# A minibinder for an Lrp/AsnC regulator

The target was an Lrp/AsnC family transcriptional regulator from Acidimicrobiia, possibly a single domain of it. The site spanned a helix, nearby strands and their adjoining loops.

Target sequence: MDEIDRKIIGELVNDGRLSVTELSDRINLSLSATSQRMRQLVESGVIQRFTAVLNPDLVGCPIDALVDLRLPADHAFSEIDNELLALPEVVDAMHLTGRFDYQVRLRCASIDALDQLLRNFKEQLGVSETATRLVLSTAAGYPRQPAPSNLGS

Starting 67-residue minibinder: MSDEEIIEEAKEKLRKYFEKHASGDPKFQKILEQILENPHIMGQVLEYIGDDDGEIDEEMIEFLKRQ

Here is the predicted structure of the unmutated complex.
Amino acid sequence: MDEIDRKIIGELVNDGRLSVTELSDRINLSLSATSQRMRQLVESGVIQRFTAVLNPDLVGCPIDALVDLRLPADHAFSEIDNELLALPEVVDAMHLTGRFDYQVRLRCASIDALDQLLRNFKEQLGVSETATRLVLSTAAGYPRQPAPSNLGS
Amino acid sequence: MSDEEIIEEAKEKLRKYFEKHASGDPKFQKILEQILENPHIMGQVLEYIGDDDGEIDEEMIEFLKRQ
């Protein structure tokens, strides 16, 4: 990944809706060269996907919770990843060191919906223990993408 | 302590906590009302709050989480 690719990434992280034309003007390349670099960044996996970021309060999901999950000692972690992905309320999932094996972030419609999710984790996924923190607020401007300036020389 | 007394003590700790940490936020007033109607979730949340404003014993947490 070179300096031009870093500039492309920086522009797209700031505005993912830039057209190829707008991007090519900002980085001073032809449309074809810009398009080719974009395709290579996606194909290589440097850019994983393009998506919309929603305000969950405005789409009926005001409950914001971090839930720690402990799994039985012999559980297959690849299976839990797939099971969590199938749950639309799970908006983030991390495999972690420590007493708990996973932390998930949940966006739910109500406390009763949260309760049902916790019960489903235990009953359907075999989670042995859950511990829950409600998120009171999120600082403006997060989450965001890492700066590409620390790529290898 | 009776089950009802445990639940009422837990409610008081949660009201005090949210008053301190989310005072004046109408969103959290509605969320708190929902939590107070759900002993299982009360237990889940109180487990992390426990030592902040006082003592929530492990017996209270265990009782609530079984609900």

All structures and binding effects described here were computed, not measured. Each step altered the working design, the best so far, and was compared with it. Substituted residues are the binder's, and their contact partners are the target's.

## The helix and strand contacts

Step 1 made Asn38→Gly/Tyr48→Arg. Asn38 had touched Ile111 and hydrogen-bonded to Asp112 and Asp115, while Tyr48 had bonded to Asp68 and lain against Ala131, Thr132 and Arg133. The predicted hold on the target was far looser, and the pair was dropped. No reliable bound arrangement emerged, perhaps because contacts on both helix and strand were disturbed.

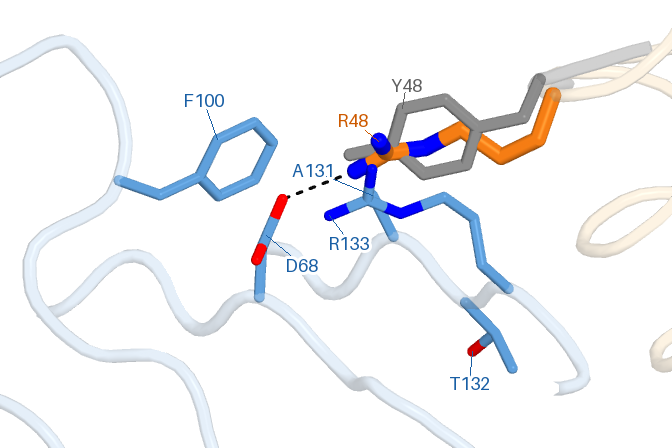
Tyr48→Arg near target Asp68 and Ala131 to Arg133, with the old side chain gray, the new one orange and target residues blue. These views use one predicted model apiece and draw its polar contacts as dashes; the discussion ignores those that don't recur across predictions.

Step 2 made Phe28→Gln/Gln29→Glu/Gln44→Glu. Phe28 had rested on Leu136, Gln29 had no lasting partner, and Gln44 had touched Leu118 and bonded to Thr130 and Thr132. The variant was modelled as an improved binder and became the working design. Gln28 added a hydrogen bond to the Leu136 backbone, Glu29 stayed free, and Glu44 added a Lys122 salt bridge and backbone bonds to Ala131 and Thr132. Either set of new polar contacts could explain the gain.

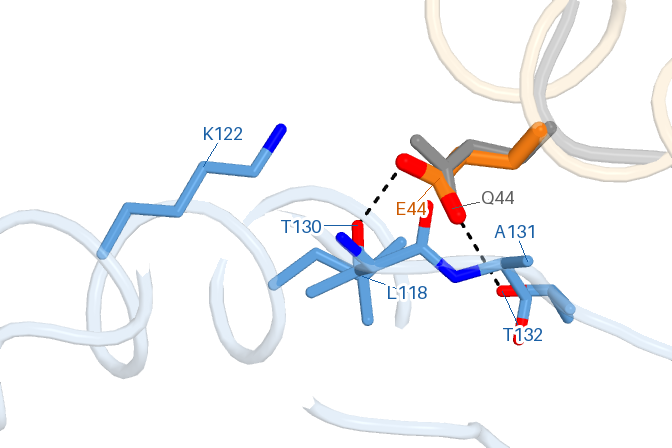
Gln44→Glu with target Leu118, Lys122 and Thr130 to Thr132.

Step 3 made Asp52→Gly, at a loop position with no persistent target contact. The calculation showed essentially no effect, and Asp52 stayed. Glycine found no partner either, consistent with a position outside the interface.

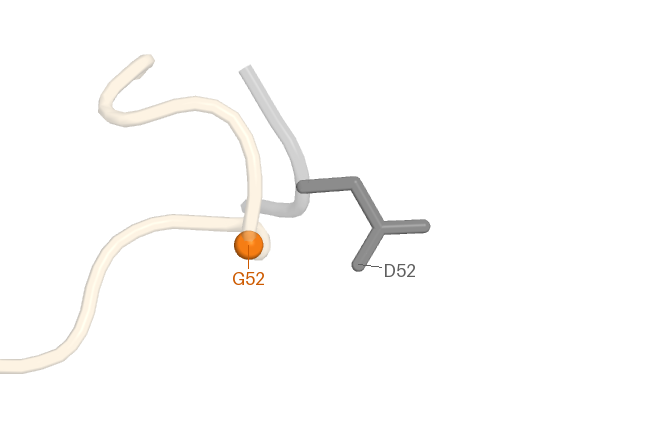
Asp52→Gly, with no target residue near enough to draw.

## The charged rim and strand edge

Step 4 made Lys27→Glu/Glu44→Lys/Glu47→Asp. The old residues had formed salt bridges with Asp57, Lys122 and Arg99, respectively. The substitutions sharply reduced predicted affinity and were discarded. The complex could not be modelled with confidence, plausibly because the two charge reversals put like charges near Asp57 and Lys122.

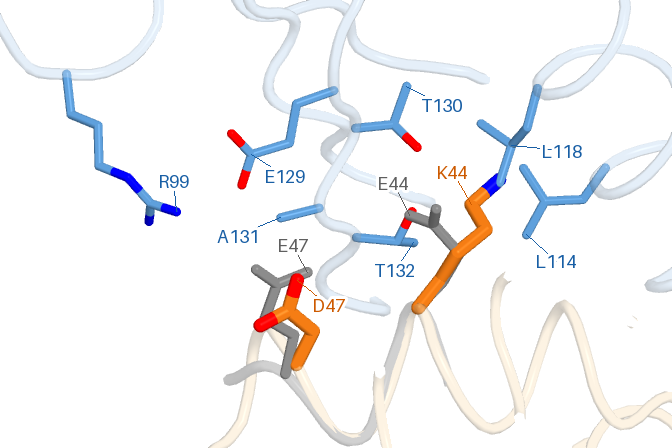
Glu44→Lys and Glu47→Asp, laid onto the earlier design's pose, near target Arg99, Leu118 and Glu129 to Thr132.

Step 5 made Glu44→Gly/Gln67→Thr. Glu44 had bonded to Lys122 and along Thr130 to Thr132, and the Gln67 backbone to Arg119. The computed result was a large setback, and neither was kept. Gly44 only grazed Thr132, Thr67 only grazed Arg119, and binder Lys65 lost its bond to the Thr130 backbone. Losing the bonding network at 44 was the likeliest cause, though it was not tested alone.

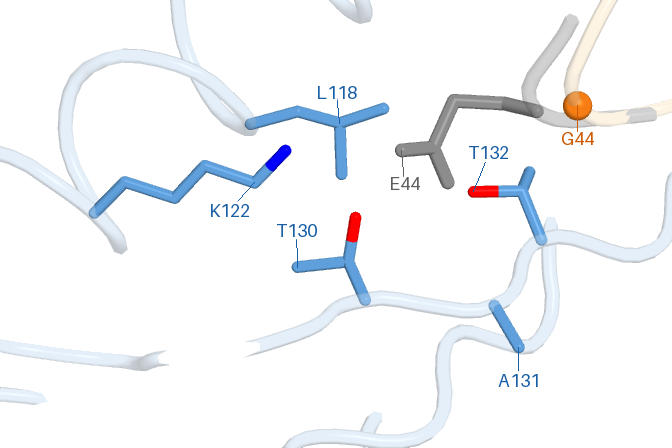
Glu44→Gly with target Leu118, Lys122 and Thr130 to Thr132.

Step 6 made Glu47→His. The glutamate had paired with Arg99 but also sat near the negative Glu129. Predicted binding was about unchanged, so Glu47 remained. Histidine leaned on Ala131, and giving up both an attraction and a repulsion may have evened out.

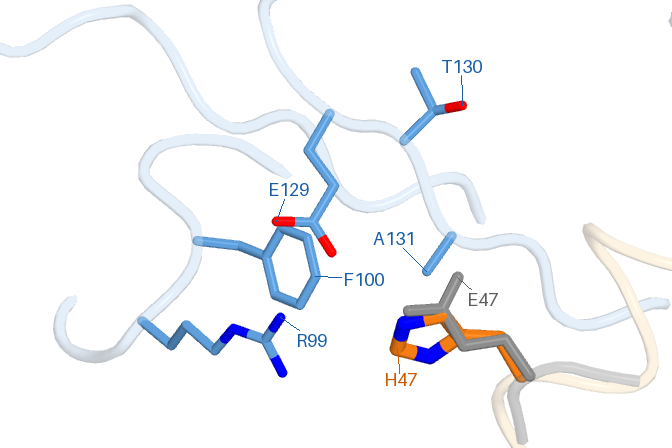
Glu47→His with target Arg99 and Glu129 to Ala131.

## The Ile111 patch and the strand face

Step 7 made Phe18→Met/Gln34→Met. Phe18 had brushed Leu134 and Leu136, and Gln34 had lain against Ile111 and bonded to its backbone. The modelled grip was looser, and the pair was set aside. Met18 contacted Leu136 and Met34 still met Ile111, but the hydrogen bond vanished, as did binder Ile31's contact with Ile111. Nonpolar contact may have been a poor substitute for that bond.

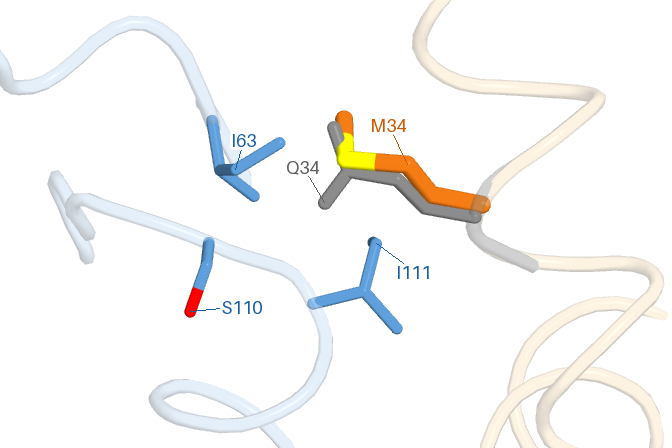
Gln34→Met with target Ile63, Ser110 and Ile111.

Step 8 made Tyr48→Arg alone, replacing the ring that bonded to Asp68 and covered part of the strand. The variant was predicted to bind about as well as the working design and was not adopted. Arginine formed a salt bridge with Asp68, perhaps offset by the nearby positive Arg133. This pointed to Asn38→Gly as the main liability in step 1, although the background had since changed.

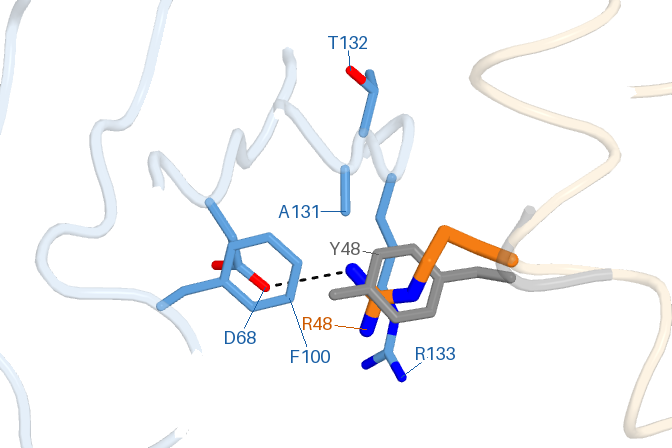
Tyr48→Arg with target Asp68, Phe100 and Ala131 to Arg133.

Step 9 made Ile35→Thr/Glu44→Asp/Glu47→Pro. Ile35 had contacted Ile111 and Leu134, Glu44 the strand edge and Lys122, and Glu47 Arg99. The net computed effect was negligible, and the working design stood. Thr35 made only glancing contact and Pro47 nothing lasting, while binder Ile41 gained Leu118 and binder Val45 gained Thr132. Asp44 lost the salt bridge but kept its strand hydrogen bonds, suggesting that these mattered more.

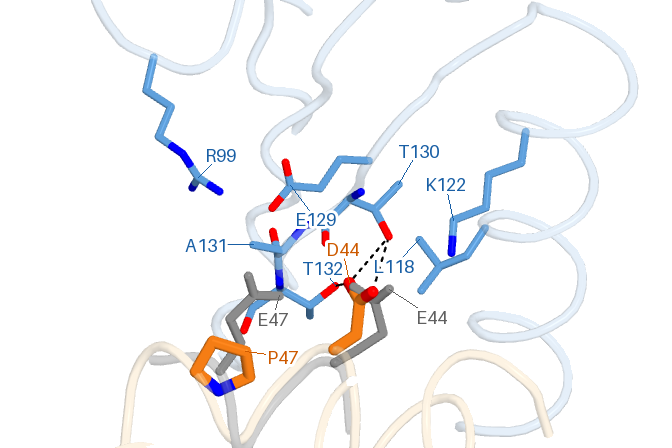
Glu44→Asp and Glu47→Pro with target Arg99, Lys122 and Glu129 to Thr132.

Step 10 made Lys27→Arg/Ile31→Val/Tyr48→Glu. Lys27 had engaged Asp57 and Pro62, Ile31 had touched Ile63 and Ile111, and Tyr48 had bonded to Asp68. The set was neutral for predicted affinity and was not retained. Arg27 kept only Asp57, Val31 only Ile63, and Glu48 only Ala131 and Arg133. Binder Gln34 gained Ser110, but binder Lys65 lost its Thr130 bond. The contacts did not explain why these losses were tolerated.

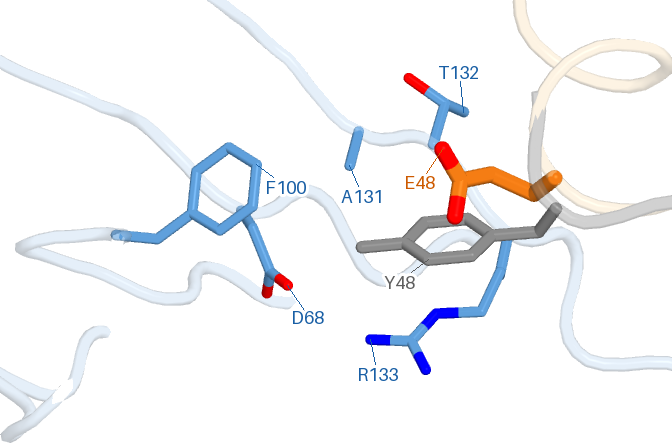
Tyr48→Glu with target Asp68, Phe100 and Ala131 to Arg133.

## Around Leu134 and Leu114

Step 11 made Ile35→Val/Val45→Leu. Both old residues had touched Leu134, and Ile35 also Ile111. The prediction was an improvement, and both were carried forward. Val35 kept only Ile111, while Leu45 spread across Thr132, Arg133 and Leu134. The longer leucine probably covered the strand better, with the smaller valine possibly making room.

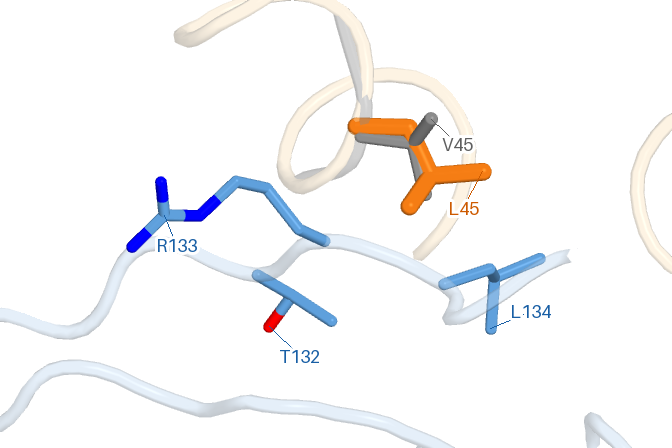
Val45→Leu with target Thr132, Arg133 and Leu134.

Step 12 made Val35→Ile/Ile41→Asn/Tyr48→Ile. Val35 had met Ile111, Ile41 had nestled against Ile111, Leu114 and Asp115, and Tyr48 had bonded to Asp68. Predicted binding fell steeply, and the set was rejected. No dependable complex was obtained. Since earlier designs carried Ile35 and position 48 had accepted other residues, polar Asn41 on a largely nonpolar patch was the leading suspect.

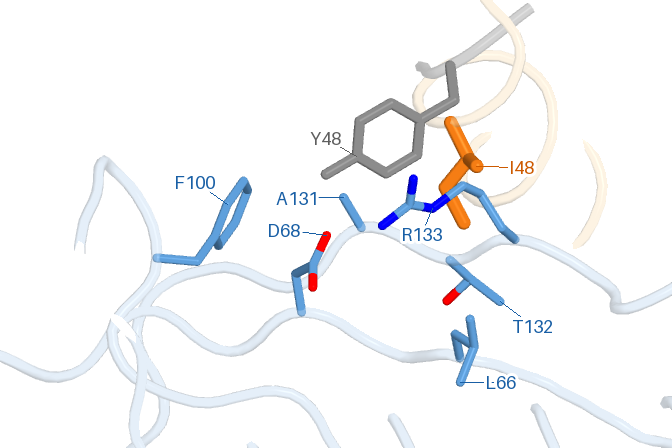
Tyr48→Ile, laid onto the earlier design's pose, near target Leu66, Asp68 and Ala131 to Arg133.

Step 13 made Leu45→Asn, replacing the side chain that spanned Thr132 to Leu134. The computed hold was much weaker, so leucine stayed. Asparagine bonded to the Thr132 backbone but lost the packing, and one hydrogen bond apparently could not replace that nonpolar cover.

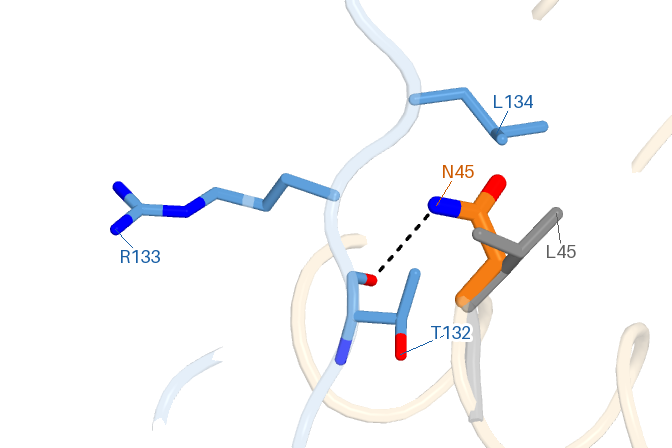
Leu45→Asn with target Thr132, Arg133 and Leu134.

## Around Lys122 and Thr130

Step 14 made Lys65→Tyr. The lysine had bonded to the Thr130 backbone while sitting near the like-charged Lys122. The variant was modelled as a poorer binder and was dropped. Tyrosine found no stable partner, and binder His40 and Gln67 both lost bonds to Arg119. Those secondary losses may have mattered, since the Thr130 bond had disappeared in step 10 without a net penalty.

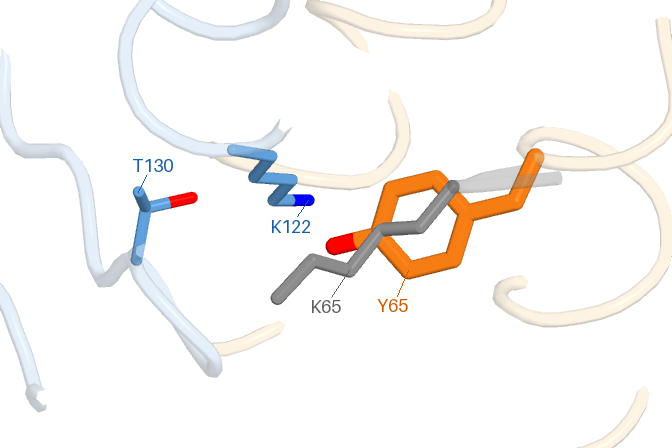
Lys65→Tyr with target Lys122 and Thr130.

Step 15 made Val35→Ala/Glu44→Lys. Val35 had rested on Ile111, and Glu44 had bonded to Lys122, Thr130 and Thr132. The pair was computed to be highly unfavorable and was discarded. As in step 4, a variant carrying Lys44 could not be placed reliably. Repulsion from Lys122 and lost strand bonds would fit both cases, though Ala35 may have contributed here.

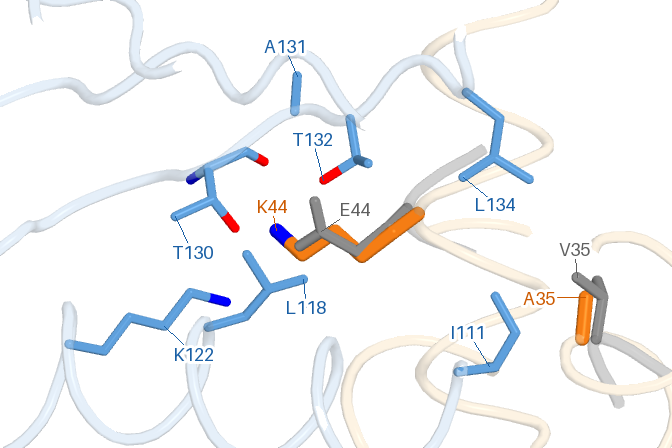
Glu44→Lys and Val35→Ala, laid onto the earlier design's pose, near target Ile111, Lys122, Thr130 to Thr132 and Leu134.

Step 16 made Ala22→Gln/Ile41→Thr/Leu45→Ile. Ala22 had skimmed Leu136, Ile41 had covered Ile111, Leu114 and Asp115, and Leu45 had spanned Thr132 to Leu134. Expected affinity dropped greatly, and none was kept. Gln22 remained peripheral, Thr41 bonded to Asp115 but left Leu114, and Ile45 reached only Leu134. Binder Asn38 and His40 also lost bonds to Asp115 and Arg119, respectively. Thinner packing at both central positions was a plausible cause.

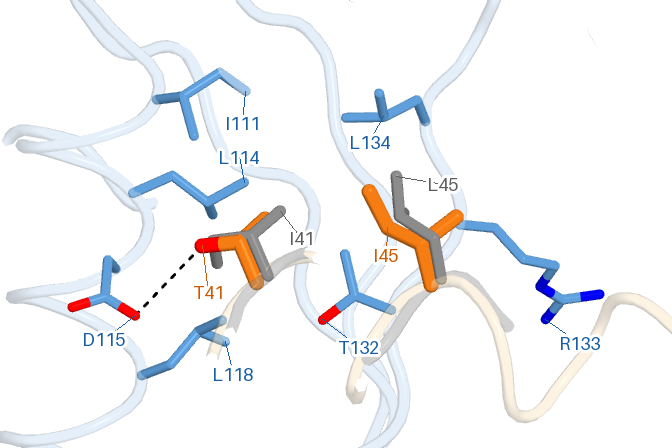
Ile41→Thr and Leu45→Ile with target Ile111, Leu114, Asp115 and Thr132 to Leu134.

Step 17 made Glu47→Gln. The glutamate had paired with Arg99, touched Ala131 and sat near Glu129. This was a predicted improvement and entered the working design. Gln47 kept Ala131 and bonded to the Thr130 backbone, while binder Glu44 regained backbone bonds to Ala131 and Thr132. Histidine and proline had also removed the charge without a net gain, so the added hydrogen bonds probably made the difference.

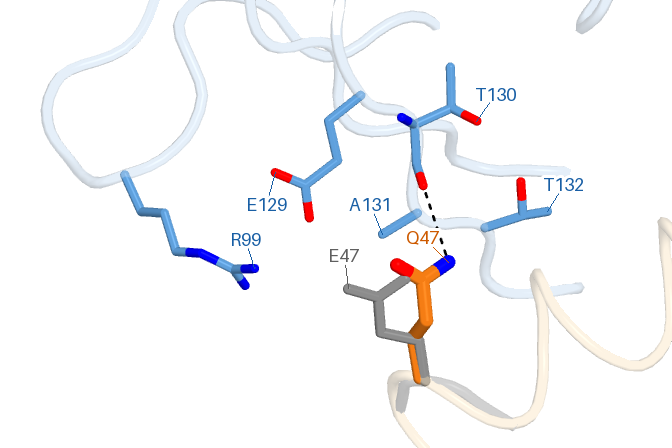
Glu47→Gln with target Arg99 and Glu129 to Thr132.

## The resulting interface

The best design overall carried Phe28→Gln/Gln29→Glu/Ile35→Val/Gln44→Glu/Val45→Leu/Glu47→Gln. It was predicted to bind far better than the start, with a confidently modelled interface.

Final sequence: MSDEEIIEEAKEKLRKYFEKHASGDPKQEKILEQVLENPHIMGELLQYIGDDDGEIDEEMIEFLKRQ

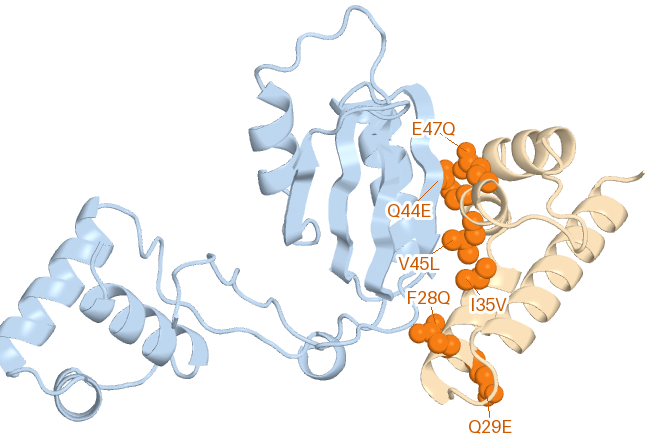
The whole final complex, with the target pale blue, the binder pale orange and side chains that differ from the start as orange spheres.

The predictions favored a nonpolar center, with binder Ile41 on target Ile111 and Leu114, and binder Leu45 across target Thr132 to Leu134. Beside it, they favored hydrogen bonding to the target strand at Thr130 to Thr132, from an acid at binder position 44 and a neutral amide at 47. Around the rim, the favored designs kept binder Gln34 and Asn38 bonded to the target helix, a positive residue at 27 facing target Asp57, and binder Lys65. Binder positions 48 and 52 appeared more permissive.

The clearest things to avoid, on these predictions, were asparagine at binder position 45 and tyrosine at 65, each tested alone. Polar residues at 41, lysine or glycine at 44, glycine at 38 and glutamate at 27 also looked unfavorable, but were seen only alongside other substitutions.